Student: The target is an SGNH hydrolase-type esterase domain-containing protein from an Acidobacteriota bacterium: MSARPRLAAAPSLGPGSRWPDHLARRLPPGFAVMNVAIAGNRVLNEGNFNAGINALARFDRDVLAQPGVTHVIVMEGINDIGAANAAVDELIAAHRQMVERAHARGLKIYGATLTPYEGAAYFSAEGEAKRKALNQWIRTSGVYDAVIDFEAVVRDPAAPTKIKAEFDSGDHLHPNDAGYKAMGESIDLSLFKPAGS

The starting nanobody, numbered sequentially along the chain, is: QVKLQQSGGGLVQPGGSLRLSCAASESFISGTLRGWYRQAPGNQRELVATITSRGSTNYADSVKGRFTISRDNAKNTVYLQMNNLEPGDTAVYYCNLESFSGTDPPKNYWGQGTQVTVSS

Here is the predicted structure of the unmutated complex.
């Protein structure tokens, strides 16, 4: 009996990041989606005590050790940029390491682009330049098995550094329910087909 | 046009040591990711070690504890100190520099390659 596909999603915006729930509703009944988000989570460093262990340090425990995991989606880095002023090469090194670890376990791993955040409390022009550089690397480097372009889904086309007003929870950082639904519905389900079926 | 000039390498007995160097012709305002890769005949190029602009390092499991990557930002140079070399370390070693921009795709620059041969 073959193992059923399971997805581990590591969004950096915390348990309220509802796009994994919206993806899960679209998958076959035997598919399990594990939302391993921590509010305020960083890739490189711990934030305050409520932000938990950084994503890179917990990746093996929280993602790779999940029973039956076959696919991983990573959306991480905005808190490192906004709260910790992380360097882009530090973030990219962490993303490469997560990919390497997933591939060593035979998993598929997909990178999600970071959504816009102009208007958020920790926004800066320097941080925006870093978000753009990380997103450009995610889209173009070929390191991830596929790209999930959440930025394109929720950005305001007239003001691409901002989330569309209809998708903004009001803090300019977290999408609202409509935004999370649009994100979860945007994901190409062919990414979760078993190889060679 | 960024050029990466490698030096070091050669033939060494098992248990020996070598140090590789890689100088970049330019500095970058934004941080760069520097690294060493290797390729044995018939194999894919594999990561050996990386070092970030702030000094964070990562190593392949096969070299951890034996190899040390370092960088001298003033000289735009990265080093790979290879200790306790084994025949399985025989390969052509390539240094890498990856630079990042919000407007352009990331750019990867490669050194010319340096042969390391470990044999009794």
């Amino acid at each position: 009996m073959s193992a059923r596909p399971r997805l581990a999603a590591a969004p950096s915006l915390g348990p309220g990041s509802r796009w994994p729930d919206h993806l899960a509703r679209r998958l076959p009944p035997g598919f399990a989606v594990m939302n391993v988000a921590i509010a305020g989570n960083r890739v490189l460093n711990e934030g305050n005590f409520n932000a938990g262990i950084n994503a890179l340090a917990r990746f093996d425990r929280d993602v790779l050790a999940q029973p039956g995991v076959t696919h991983v989606i990573v959306m991480e880095g905005i808190n490192d940029i906004g709260a910790a002023n992380a360097a882009v090469d530090e973030l990219i090194a962490a993303h490469r390491q997560m990919v390497e670890r997933a591939h060593a376990r035979g998993l598929k791993i997909y990178g999600a682009t970071l959504t816009p955040y102009e208007g958020a409390a920790y926004f800066s022009a320097e941080g925006e330049a870093k978000r753009k550089a990380l997103n450009q690397w995610i889209r173009t480097s070929g390191v991830y098995d596929a790209v999930i372009d959440f930025e394109a889904v929720v950005r305001d086309p007239a003001a691409p550094t901002k989330i569309k007003a209809e998708f903004d929870s009001g803090d300019h950082l977290h999408p609202n329910d409509a935004g999370y639904k649009a994100m979860g519905e945007s994901i190409d389900l062919s990414l979760f087909k078993p190889a060679g079926s | 046009q960024v050029k990466l000039q490698q030096s070091g390498g050669g033939l060494v007995q098992p248990g020996g040591s070598l140090r590789l160097s890689c100088a970049a012709s330019e500095s970058f305002i934004s941080g760069t990711l520097r690294g060493w890769y290797r390729q044995a005949p018939g194999n894919q190029r594999e990561l050996v070690a990386t070092i970030t602009s702030r000094g964070s390092t990562n190593y392949a499991d096969s070299v951890k504890g034996r190899f040390t990557i370092s960088r001298d930002n003033a000289k735009n140079t990265v080093y790979l100190q290879m200790n306790n070399l084994e025949p399985g370390d025989t390969a052509v070693y390539y240094c890498n520099l990856e630079s990042f921009s919000g407007t352009d795709p990331p750019k990867n620059y490669w050194g010319q390659g340096t042969q390391v041969t470990v044999s009794s």

Tutor: None of these binders has been made or tested, so every structure and binding effect is a prediction.

Student: After D104E in CDR3, how well does this binder bind?

Tutor: Probably better than before, so this mutant becomes the incumbent. Either acid only grazes the target's Q136, which explains little. Elsewhere, the binder's R54 gains a salt bridge to target E90 and its T52 settles against target D89, while its P106 leaves Q136. The benefit may be indirect.

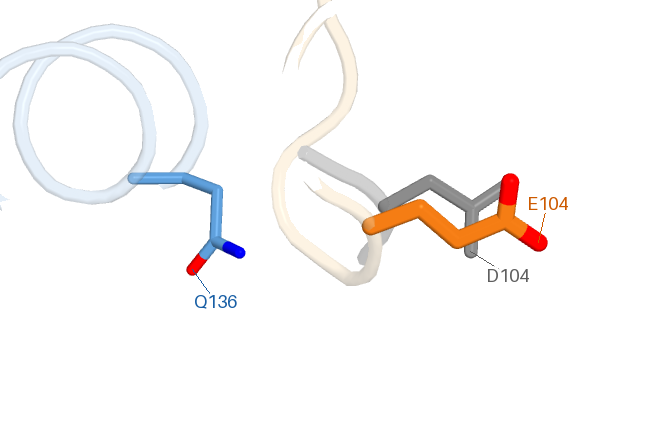
D104E beside target Q136, with the old side chain gray, the new one orange and target residues blue. Dashes in these pictures mark polar contacts in a single prediction; the text goes by what most predictions agree on, which may be fewer bonds.

Student: Report the expected binding outcome of G31Q, in CDR1, relative to the incumbent.

Tutor: Likely impaired. Glycine only skims the target's D89, whereas glutamine rests against target V88 and hydrogen-bonds to its backbone. Those added contacts do not account for the decline, and we keep glycine.

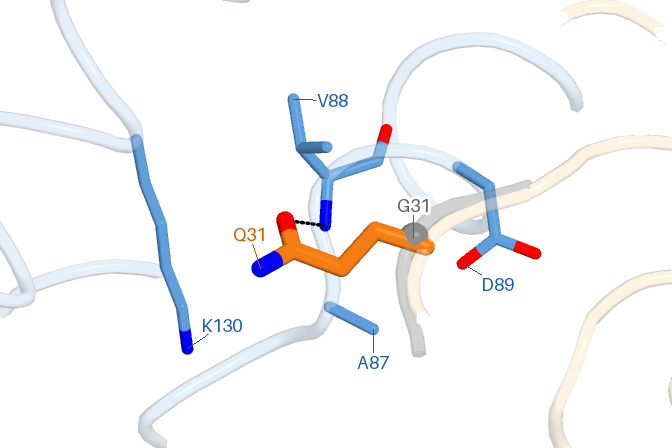
G31Q with target A87, V88, D89 and K130.

Student: Up, down or flat: how does F100H in CDR3 affect binding?

Tutor: Down, by prediction. The binder's phenylalanine lies against the target's V88, D89, I92 and W137, while histidine retains only I92. A smaller, more polar ring seems a poorer cover for this largely hydrophobic patch.

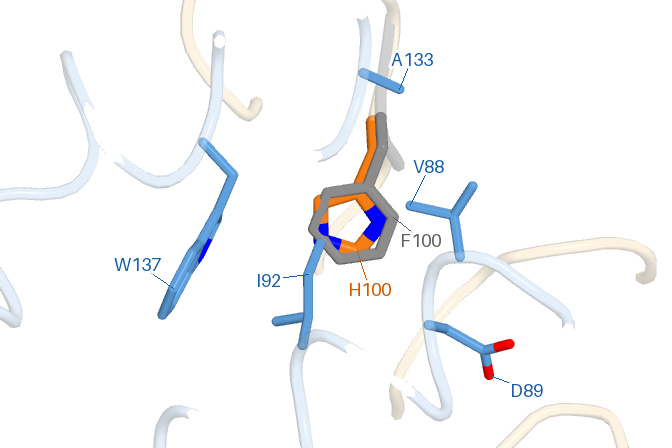
F100H with target V88, D89, I92, A133 and W137.

Student: Is T52Q in CDR2 likely to be harmful to binding?

Tutor: Yes, likely harmful. Threonine fits against the target's D89 and E90, but glutamine keeps only E90, and the binder shifts. Its S56 loses a hydrogen bond to E90, and its R54 moves away from target A87 and K130. The longer side chain may unsettle the whole loop.

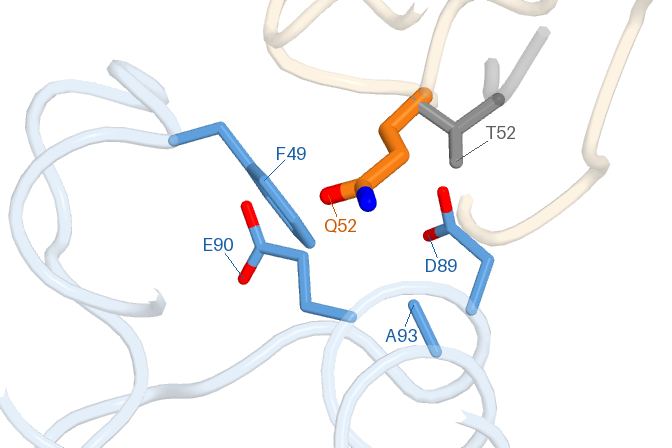
T52Q with target F49, D89, E90 and A93.

Student: So if I introduce T52H, does binding go down?

Tutor: Yes, it is predicted to drop sharply. No reliable binding arrangement emerges, so I cannot assign contacts to the histidine. Taken with glutamine, it suggests that the space beside the target's D89 and E90 suits a compact residue.

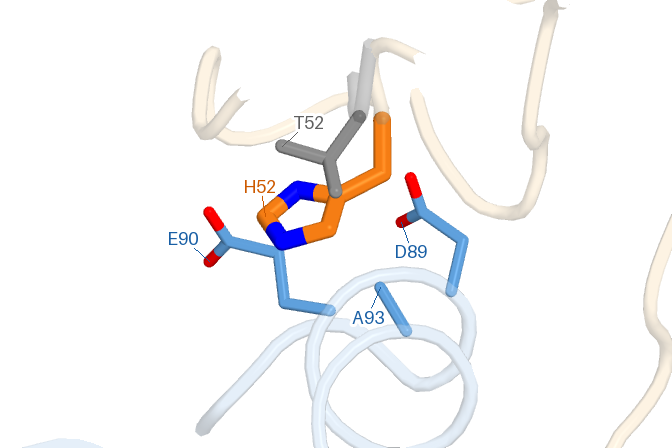
T52H laid onto the earlier design's pose, with target D89, E90 and A93.

Student: True or false: F100L makes the nanobody a weaker binder.

Tutor: True, it is expected to become much weaker. The binder's placement becomes uncertain, leaving leucine's contacts unknown. Since leucine is hydrophobic too, I infer that phenylalanine's broad, flat shape matters on the target patch around I92 and W137.

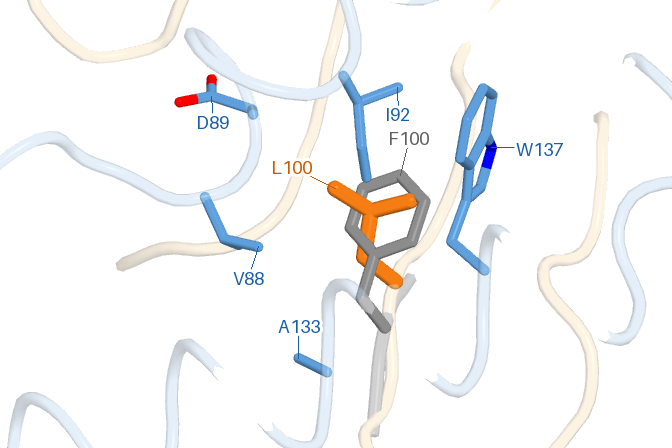
F100L with target V88, D89, I92, A133 and W137.

Student: After N58F in CDR2, how well does the nanobody bind?

Tutor: Probably better, and N58F joins D104E in the incumbent. Asparagine hydrogen-bonds to the target's E100; phenylalanine gives that up and leans on target Q97. An exposed hydrogen bond competes with water, so burying surface under a ring may be worth more here.

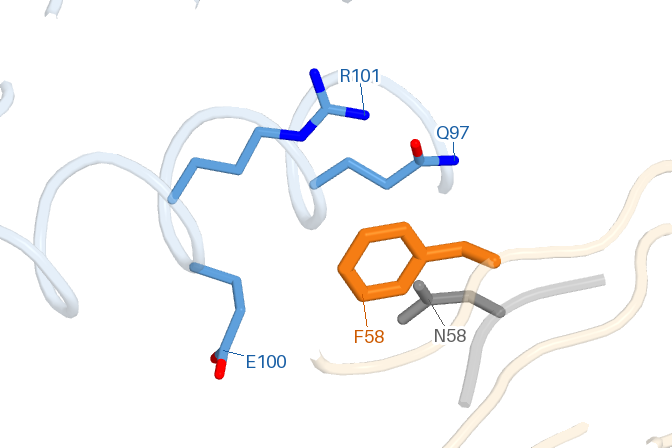
N58F with target Q97, E100 and R101.

Student: What is the expected outcome of G31R+S101V, in CDR1 and CDR3, against the incumbent?

Tutor: Likely severely impaired. The binder's position 31 trades a faint touch on target D89 for one on A129. Its S101 brushes target A133 and Q136, while valine finds no lasting partner. These small changes hardly explain so large a loss, and neither replacement can be blamed individually.

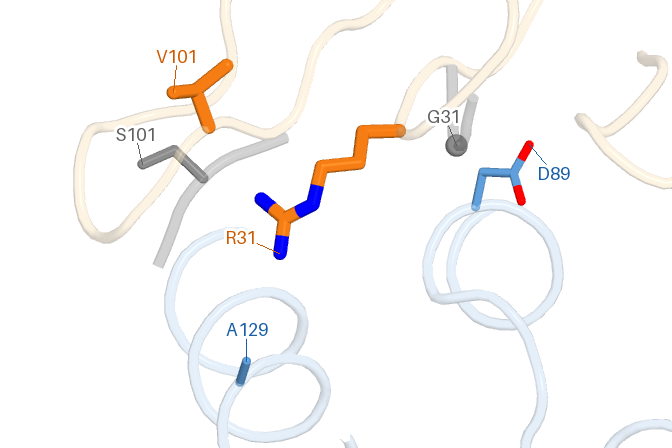
G31R+S101V with target D89 and A129.

Student: Up, down or flat for L33P in CDR1?

Tutor: Far down, in the prediction. Leucine sits against the target's A93, and proline loses that contact. The binder's Y37 also loses its hydrogen bond to target R96, and its F100 separates from W137. Proline restricts the backbone and lacks an amide hydrogen, so it may distort the support for these residues.

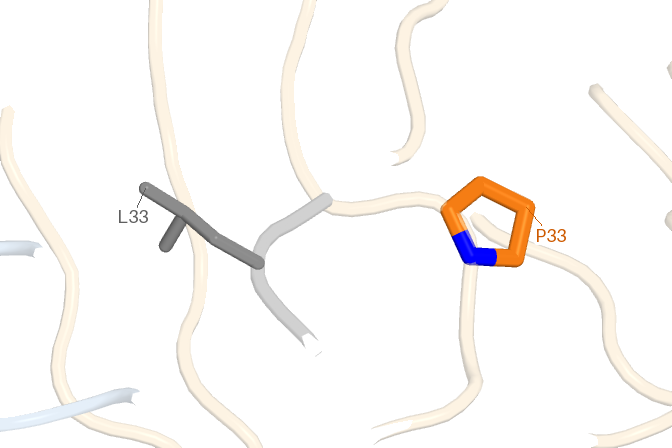
L33P with the old binder laid onto the new pose and no target residue close enough to draw.

Student: Is R54N in CDR2 likely to hurt binding?

Tutor: No, likely neutral, and the incumbent keeps R54. Arginine hydrogen-bonds to the backbone of target N85 and engages E90, but sits near the target's positive K130. Asparagine gives up N85 while still touching and hydrogen-bonding to E90. Relief from charge repulsion may offset the lost bond.

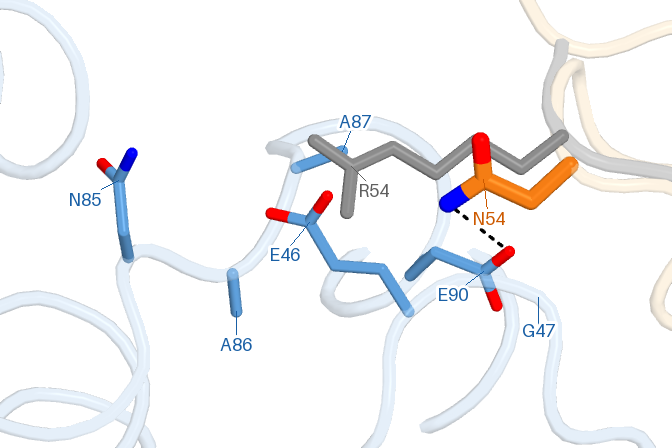
R54N with target E46, G47, N85, A86, A87 and E90.

Student: If I introduce F100L now that the binder carries F58, does binding go down?

Tutor: Yes, the computed binding drops. This time leucine can be placed: it keeps phenylalanine's contacts with the target's V88, D89 and I92, but misses W137. That supports the idea that the larger ring covers this patch better.

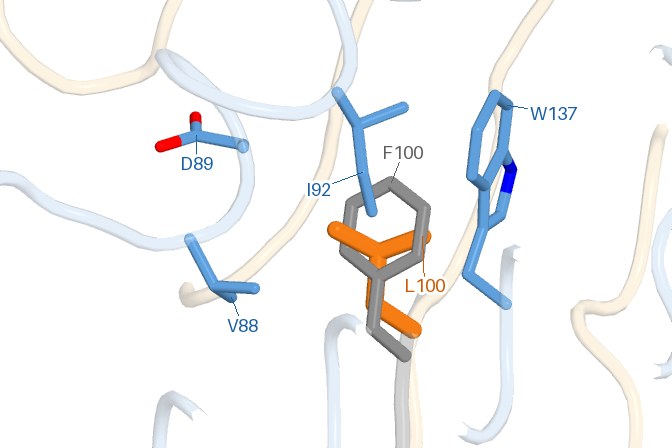
F100L with target V88, D89, I92 and W137.

Student: True or false: S101Y in CDR3 weakens binding.

Tutor: True, it is predicted to become far weaker. Serine's light contact with the target's A133 and Q136 disappears, and tyrosine makes no stable contact of its own. The binder's P105 also lifts off target T140, so the ring may alter how the loop lies.

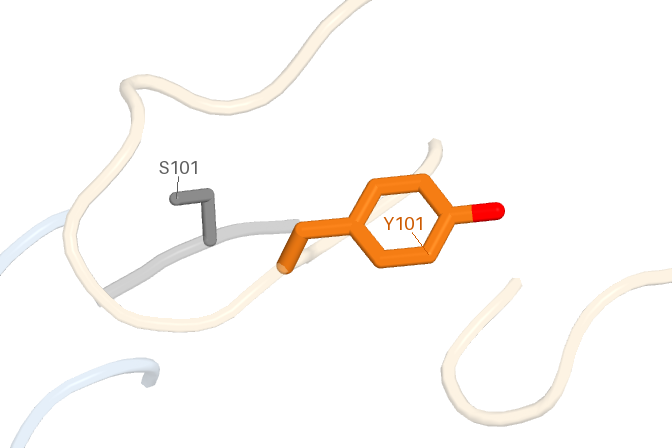
S101Y, with no target residue close enough to draw.

Student: After S101M+G102E, both in CDR3, how well does it bind?

Tutor: Probably about as well as before, so neither is kept. Methionine brushes the target's A133 and Q136 as serine does. Glycine's faint contacts give way to a glutamate that rests on target A129 and K132, forming a salt bridge with the lysine. The binder's S30 gains a backbone hydrogen bond to target D89, but its F100 loses V88. Gains and losses may cancel.

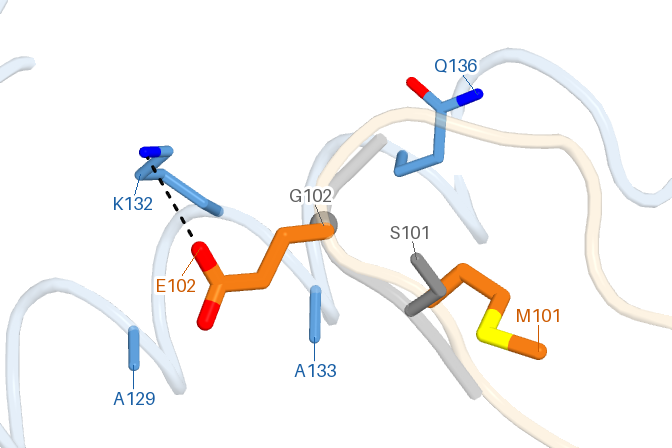
S101M+G102E with target A129, K132, A133 and Q136.

Student: Report the expected outcome of I29T+G31K, both in CDR1, relative to the incumbent.

Tutor: Likely improved, and both are carried forward. Threonine lightly touches the target's D89, where isoleucine has no consistent contact. Lysine loses glycine's slight touch on D89 and finds no regular partner. The contacts leave the gain unexplained, and neither replacement can take the credit alone.

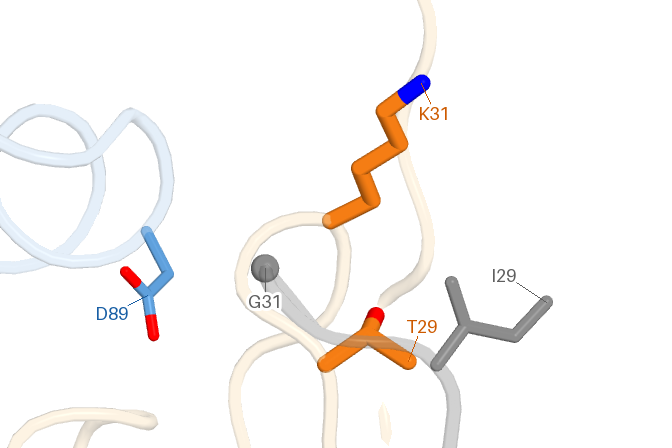
I29T+G31K with target D89.

Student: Up, down or flat for L33I+T57W, in CDR1 and CDR2?

Tutor: Steeply down, as modelled. Isoleucine keeps leucine's contact with the target's A93, while tryptophan loses threonine's marginal contact with target F49. The binder shifts: its R54 leaves target N85 and A87, and its E104 loses a backbone hydrogen bond to Q136. Either the new branching or the added bulk could be responsible.

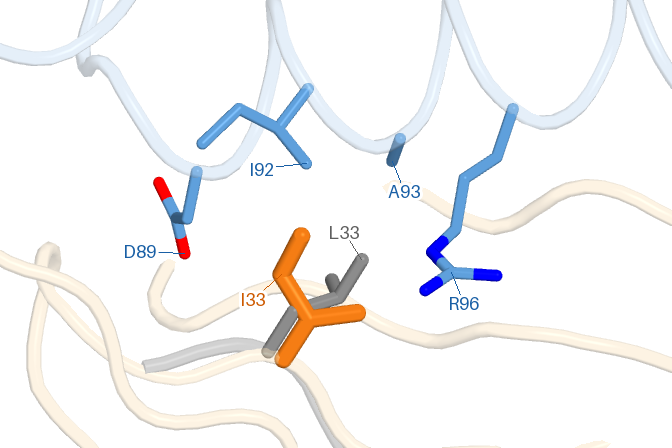
L33I with target D89, I92, A93 and R96.

Student: Which design comes out best overall?

Tutor: The one carrying I29T+G31K+N58F+D104E. It has a confidently modelled interface and is predicted to bind far better than the start: QVKLQQSGGGLVQPGGSLRLSCAASESFTSKTLRGWYRQAPGNQRELVATITSRGSTFYADSVKGRFTISRDNAKNTVYLQMNNLEPGDTAVYYCNLESFSGTEPPKNYWGQGTQVTVSS

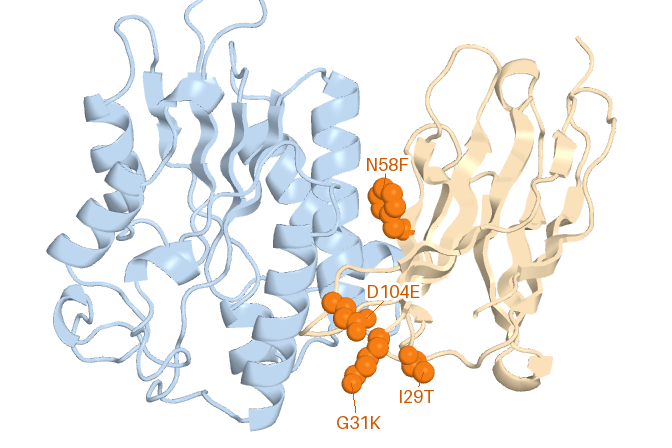
The whole final complex, with the target pale blue, the binder pale orange and side chains that differ from the start as orange spheres.

Student: What does this target want from a binder?

Tutor: The predictions favor a compact, polar CDR2 around the target's D89 and E90. The binder's T52 fits against both, S53 hydrogen-bonds to D89, and S56 to E90. Its R54 forms a salt bridge with E90, though asparagine serves about as well.

They also favor nonpolar side chains along the neighboring helical surface: the binder's F100 over target V88 and I92, L33 against A93, and F58 against L56 and Q97. Around these, the binder's Y37 and E98 hold target R96, its D61 pairs with R101, and its P105 and P106 lie against the stretch from W137 to S141. Glutamate is preferred to aspartate at binder position 104, and T29 with K31 is favored as a pair.

In the binder, the predictions argue against glutamine or histidine at 52, histidine or leucine at 100, proline at 33, tyrosine at 101 and glutamine at 31, as well as G31R+S101V and L33I+T57W. An added hydrogen bond or salt bridge does not by itself ensure better predicted binding, so preserve the fit around the target's D89, E90 and I92 first.